Mutations in a minibinder against a mycobacterial CopG domain protein

The starting design is a 94-residue minibinder that rests its first two helices and their connecting loop against a ribbon-helix-helix CopG domain-containing protein from Mycobacteriaceae. All structures and outcomes described here are computed predictions, with no laboratory measurement behind them.

Target sequence: MISLMTGRAKTGRPSLGDRVVMTAKLPNVVREAADAAAHDHKIDRCVLLAEIVSFHYGRPDLMRHLPQRLLFETQRNTTVLTYEDRQLGQHVPVKPPPAVAEQVREHAERLGVPRSALLADIISQHLGYPELVRELDTPKEGLPLAM

Starting binder sequence: HEERRRYRKETKDTIRLIIAMLESGAVDDEDIADLADDFRVSAKNLFRVDDDENGREIKEKFYQLMDKIKAFQKDKTDEEELIRLLKEFLKLLQ

The predicted pose of the binder on its target:
Amino acid sequence: MISLMTGRAKTGRPSLGDRVVMTAKLPNVVREAADAAAHDHKIDRCVLLAEIVSFHYGRPDLMRHLPQRLLFETQRNTTVLTYEDRQLGQHVPVKPPPAVAEQVREHAERLGVPRSALLADIISQHLGYPELVRELDTPKEGLPLAM
Amino acid sequence: HEERRRYRKETKDTIRLIIAMLESGAVDDEDIADLADDFRVSAKNLFRVDDDENGREIKEKFYQLMDKIKAFQKDKTDEEELIRLLKEFLKLLQ
């Protein structure tokens, strides 16, 4: 019986488009740090950012390039930030696996914030700029609308 | 420091991101609107500081492209044509 031979091996579809395109609007200093880290590890920035987000949500099994210890060892940057450092640049791509993208979406919904803002906070925190985090782990549900 | 180089890079990066989002097949209305606005702002800044011989043609293509993006936001039709036009504009910016 050869029906067993028609299974997974012959249909081994490449996983085209497994990555979800999301966007983040990063503070300039955070974007520059991301650029430098991507350069140092010889990967695209969108891959670096996706691995940071995967790490944040407890999915290091979805990382291929960054050593996890680098993210555990990232220390707060003590450099005084300029006005320009704090300004947001244009949106940049973050291409997480679908499971991580879903966690981002669900988390942003729970916080009541845009996905772009949540991603910026996650990335800022893990690149050593926790003072630039605005919405992450700061619940807003207890505040009445002042309308 | 060099505003022309910065605005050109920003414009090209935004175009590439719009293309990537369209090619992924998972286009979010808010994201495409945000990227369209990024594109408009960076391109207009580029036009302000970049006075080369192709300026009129590039501006003409830009307005055509903005109209096409707006139409896509409304109907979600002609995605392949929009991608082609974005790639053509990217080549014009070299």

On the binder's helix 1, E10 and T14 meet target Q90, L17 lies across target T23, H91, V92 and P93, and M21 touches target V21. Binder D28 in the loop and D31 in helix 2 form salt bridges with target R115. Further along helix 2, D34, L35 and D38 gather around target H91, with D38 supplying hydrogen bonds. Below, residues belong to the binder unless marked as the target's.

The first mutant, V27I, lengthens a loop residue that has no persistent contact with the target. Predicted affinity rises, and the mutant becomes the current lead. I27 makes no lasting contact either, but E30 gains a hydrogen bond to the backbone of target R115 and D38 a salt bridge with target K25, while L35 leaves target H91. The effect is probably indirect.

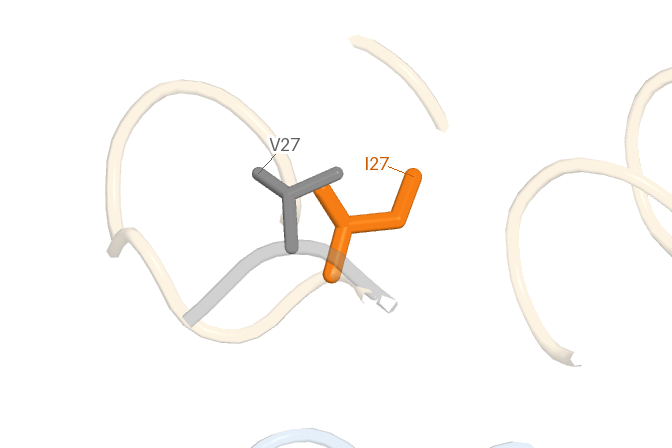
V27I, with no target residue near enough to draw; close-ups show old side chains in gray, new ones in orange and target residues in blue. In every panel, a dashed line is a polar contact in that particular model; some don't hold up in repeat predictions, and the text doesn't count them.

A26V enlarges the neighboring loop residue, which only grazes target V21. The mutation is computed to be unfavorable and is dropped. V26 reaches target V20 and L35 meets target T23, but D38 loses its salt bridge with target K25, a loss that may outweigh the added packing.

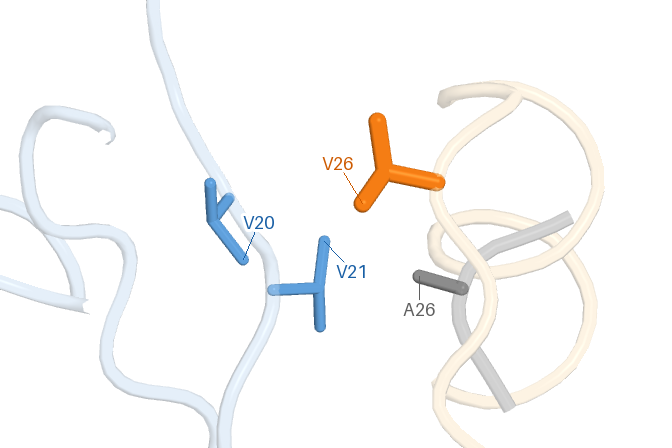
A26V beside target V20 and V21.

D34H replaces a helix 2 aspartate that lies against target H91. The modelled interface deteriorates sharply, so D34 stays. The mutant cannot be placed reliably on the target, leaving no contacts to interpret, although an imidazole ring may be too bulky here.

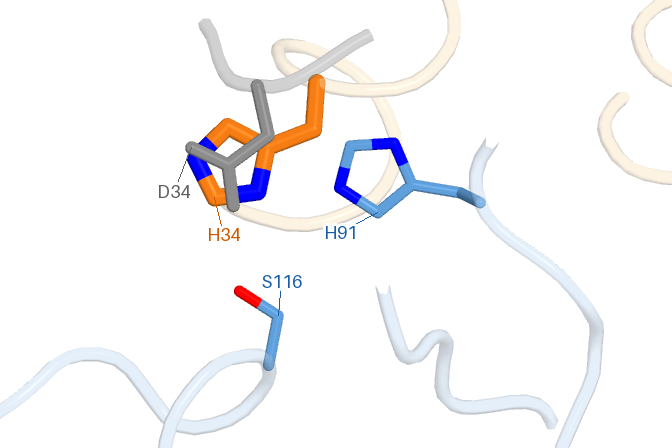
D34H with target H91 and S116.

S42V puts a nonpolar side chain where a helix 2 serine brushes target Q90. Predicted affinity is essentially unchanged, and the mutation is not kept. Valine makes the same marginal contact, and new packing of L17 and L35 against target H91 brings no evident benefit.

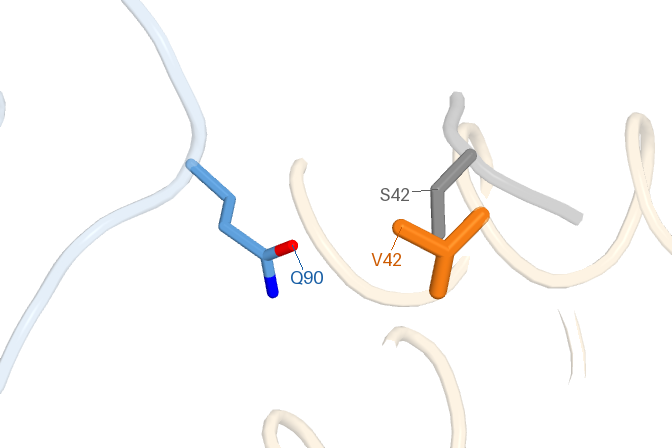
S42V near target Q90.

D34N turns the aspartate beside target H91 into its neutral amide. This is predicted to boost binding and is carried forward. N34 still rests on target H91, and E30 now packs against target R115. Taken with the histidine mutant, the result suggests that this site suits a compact polar side chain and does not need a negative charge.

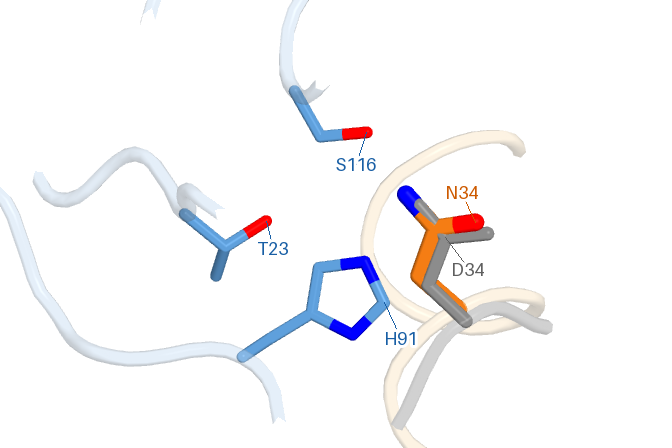
D34N among target T23, H91 and S116.

E30F substitutes an aromatic ring for a helix 2 glutamate that touches target P114 and holds target R115 through packing, a salt bridge and a hydrogen bond to its backbone. Predicted affinity falls steeply, and E30 is retained. No dependable binding mode emerges, plausibly because phenylalanine can neither pair with the arginine's charge nor accept that hydrogen bond.

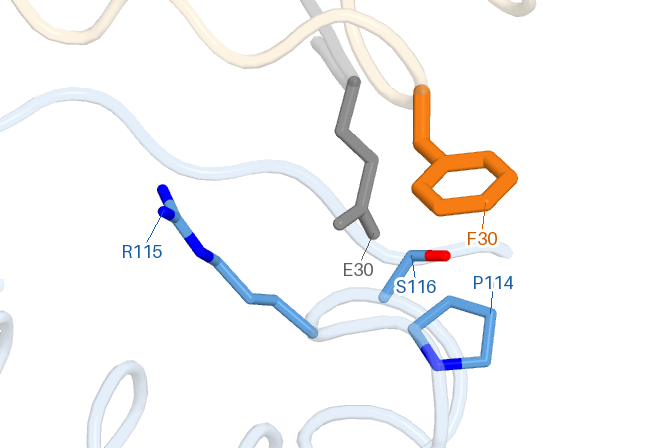
E30F facing target P114, R115 and S116.

A26L extends the loop alanine, which has no stable target contact in the current lead. The mutation is predicted to diminish binding and is set aside. L26 contacts target V20, and the binder shifts on the target. As with valine, the loop in this background may be unable to accommodate extra bulk without disturbing the interface elsewhere.

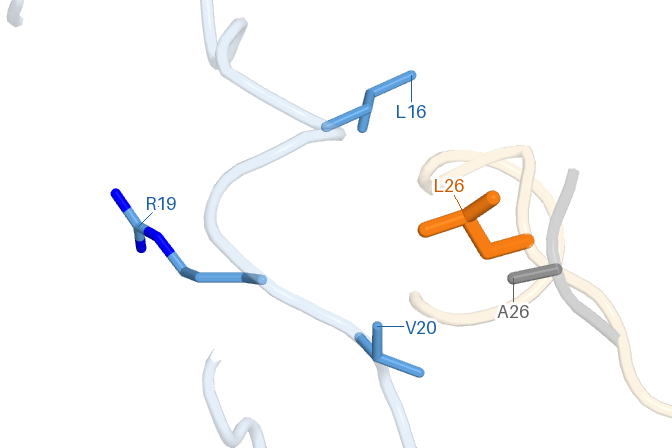
A26L alongside target L16, R19 and V20.

M21G removes the helix 1 side chain that leans on target V21. The modelled interface improves, making this the current lead. G21 has no regular partner, but A26 now forms a backbone-to-backbone hydrogen bond with target V21, I27 packs against the same valine, and D31 meets target M22. The methionine may have been holding the loop away from this stretch of the target.

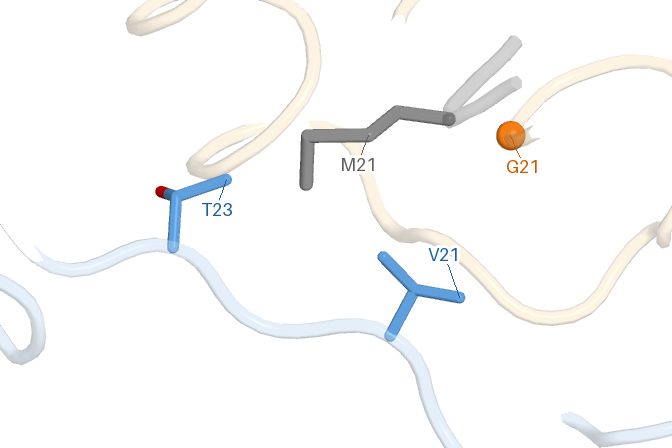
M21G with target V21 and T23.

E10Q/A26L/A33G alters the glutamate on target Q90, the alanine hydrogen-bonded to target V21 and a helix 2 alanine outside the contact surface. The combination is computed to be neutral and is not adopted. Q10 still lies against target Q90 without the backbone hydrogen bond, L26 keeps its bond to target V21 and touches target D18, and the salt bridge from D38 to target K25 disappears. Leucine may be easier to accommodate once M21 is gone, or the mutations may offset one another.

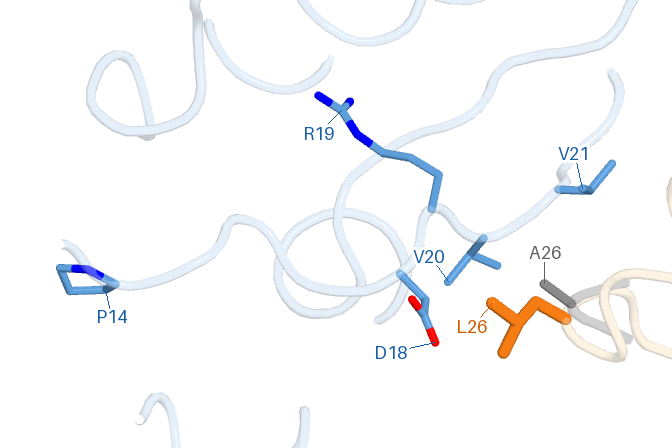
A26L amid target P14, D18, R19, V20 and V21.

E10A truncates the helix 1 glutamate that engages target Q90 through packing and a backbone hydrogen bond. It is computed to be strongly unfavorable, and the current lead stands. The complex has no trustworthy arrangement. Since glutamine is tolerated in the preceding mutant, side-chain length probably matters more here than charge.

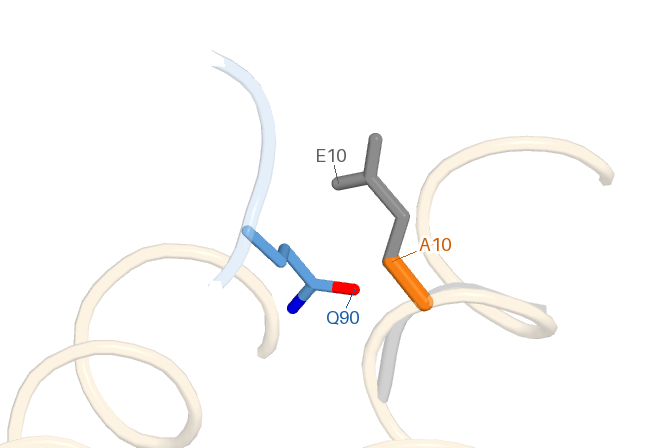
E10A near target Q90, with the mutant superimposed on the earlier design's pose.

E23A/D31L/D38S removes three carboxylates. E23 in helix 1 skims target R8; D31 touches target M22, hydrogen-bonds to target T23 and pairs with target R115; and D38 engages target K25, Q90 and H91. Predicted affinity falls markedly, and all three mutations are discarded. A23 is out of contact, L31 touches only target V21, and S38 keeps just the hydrogen bond to the backbone of target H91. The binder moves, gaining contacts through L17 and E30 but losing the hydrogen bonds from T14 to target Q90 and from A26 to target V21. Loss of the two aspartates is the likely cause, though no mutation is tested alone.

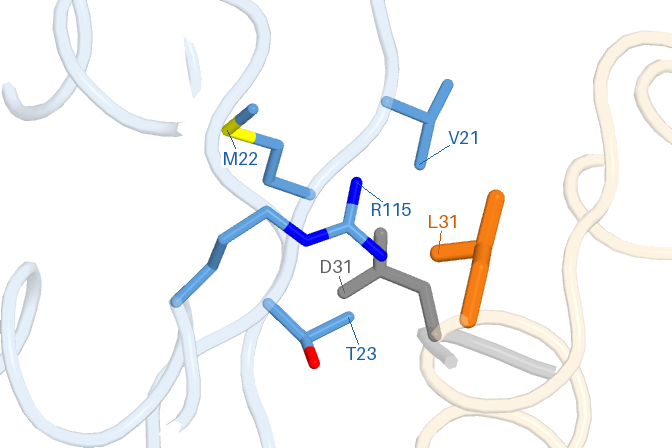
D31L with target V21, M22, T23 and R115.

E53S changes a loop glutamate that does not engage the target. The modelled interface is about as good as before, so E53 remains. Serine also finds no partner, as expected of a position away from the binding surface.

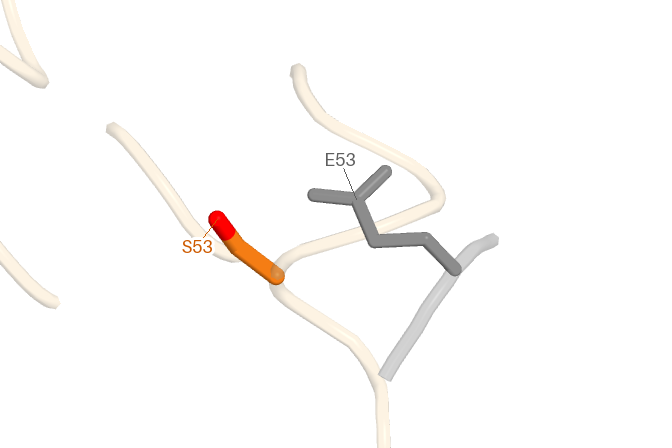
E53S, with the old binder superimposed on the new pose and no target residue close enough to show.

L17T/A20D makes two helix 1 positions polar: a leucine resting on target P93 and an alanine with no sustained contact. The pair is predicted to boost binding and joins the current lead. T17 preserves the proline contact, and D20 forms a salt bridge with target K95. The binder repositions, bringing A26 against target V20 and separating D38 from target K25. The new charge pair is an attractive explanation, but its contribution cannot be separated from that of T17.

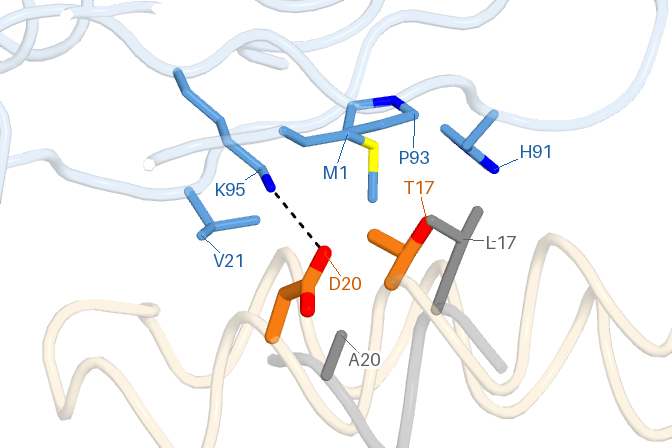
L17T/A20D with target residues including H91, P93 and K95.

E10Q/A43G/F47I combines an amide in place of the glutamate on target Q90 with changes to two helix 2 residues that lack target partners. Together they are computed to be favorable, and all are kept. Q10 retains the packing and restores a backbone hydrogen bond to target Q90, while G43 and I47 stay out of contact. That bond may help, although effects within the binder's fold are also possible.

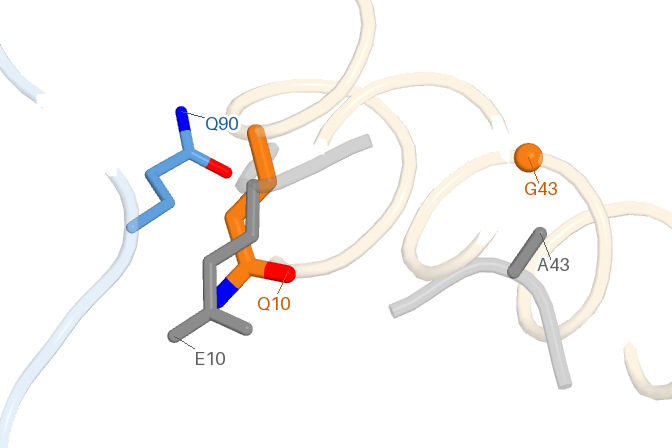
E10Q and A43G shown with target Q90.

L35N introduces a polar group where a helix 2 leucine sits against target T23. The modelled interface deteriorates, and leucine stays. N35 only just reaches target T23 and H91. T17 also parts from target P93, and target T23 loses its packing with D31 and its hydrogen bond with N34, suggesting that leucine helps seat its neighbors.

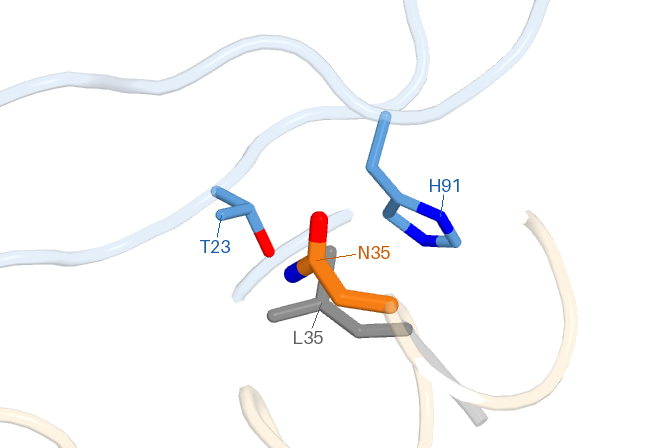
L35N next to target T23 and H91.

G25N adds a side chain to a loop glycine with no consistent target contact. Predicted affinity holds level, and the current lead is unchanged. The asparagine does not engage the target either, which probably accounts for the indifference.

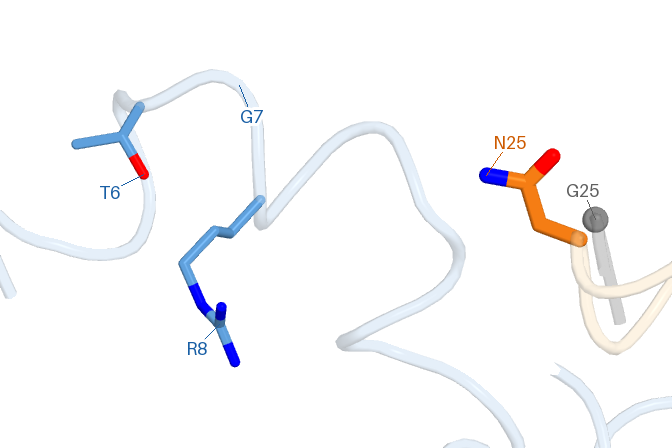
G25N near target T6, G7 and R8.

D31E/L35F enlarges two residues that meet target T23, the aspartate also contacting target M22 and R115. The mutations are predicted to diminish binding greatly and are rejected. E31 keeps the packing and salt bridge but loses the hydrogen bonds to target T23, while F35 spreads across target T23, H91 and P93. Q10 loses its backbone bond to target Q90, and A26 leaves target V20. The larger side chains may overfill a close-fitting region, though either could be mainly responsible.

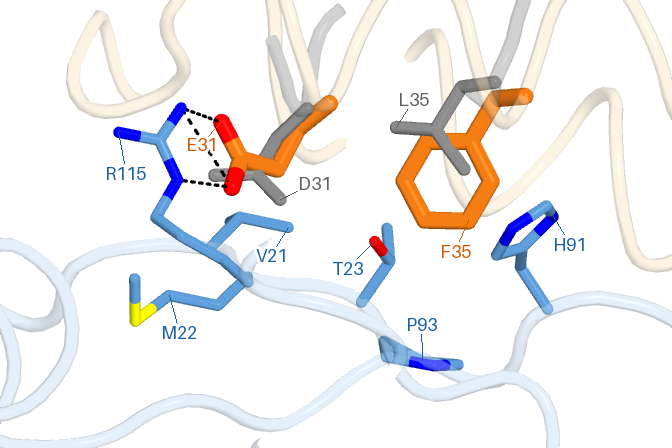
D31E/L35F with target residues including M22, T23, H91, P93 and R115.

The best design overall is E10Q/L17T/A20D/M21G/V27I/D34N/A43G/F47I. Its interface is modelled with confidence, and it is predicted to bind far better than the starting design.

Final binder sequence: HEERRRYRKQTKDTIRTIIDGLESGAIDDEDIANLADDFRVSGKNLIRVDDDENGREIKEKFYQLMDKIKAFQKDKTDEEELIRLLKEFLKLLQ

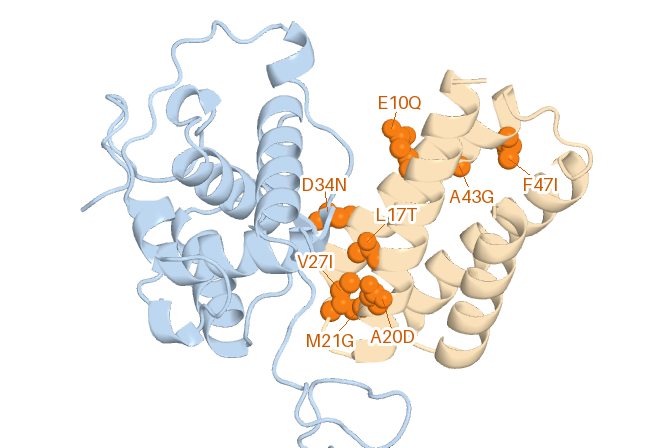
The final complex, with the target in pale blue, the binder in pale orange and side chains that differ from the start as orange spheres.

For this target, the predictions favor an acidic cluster of D28, E30 and D31 around target R115, with the short D31 side chain also hydrogen-bonding to target T23. Along helix 2, they favor a compact amide at position 34, leucine at 35 against target T23, and aspartate at 38 to hydrogen-bond with target H91. Helix 1 contributes a long polar side chain at 10 and threonine at 14 for target Q90, together with T17 on target P93 and D20 opposite target K95. Glycine at 21 appears to let A26 and I27 settle against target V21, and alanine is the safest choice at 26.

The predictions argue against rings at positions 30 and 34, truncation to alanine at 10 and asparagine at 35. They also disfavor removing the aspartates at 31 and 38 together or enlarging 31 and 35 together. Added nonpolar contact seems a poor exchange wherever it displaces the hydrogen bonds and salt bridges that locate the binder.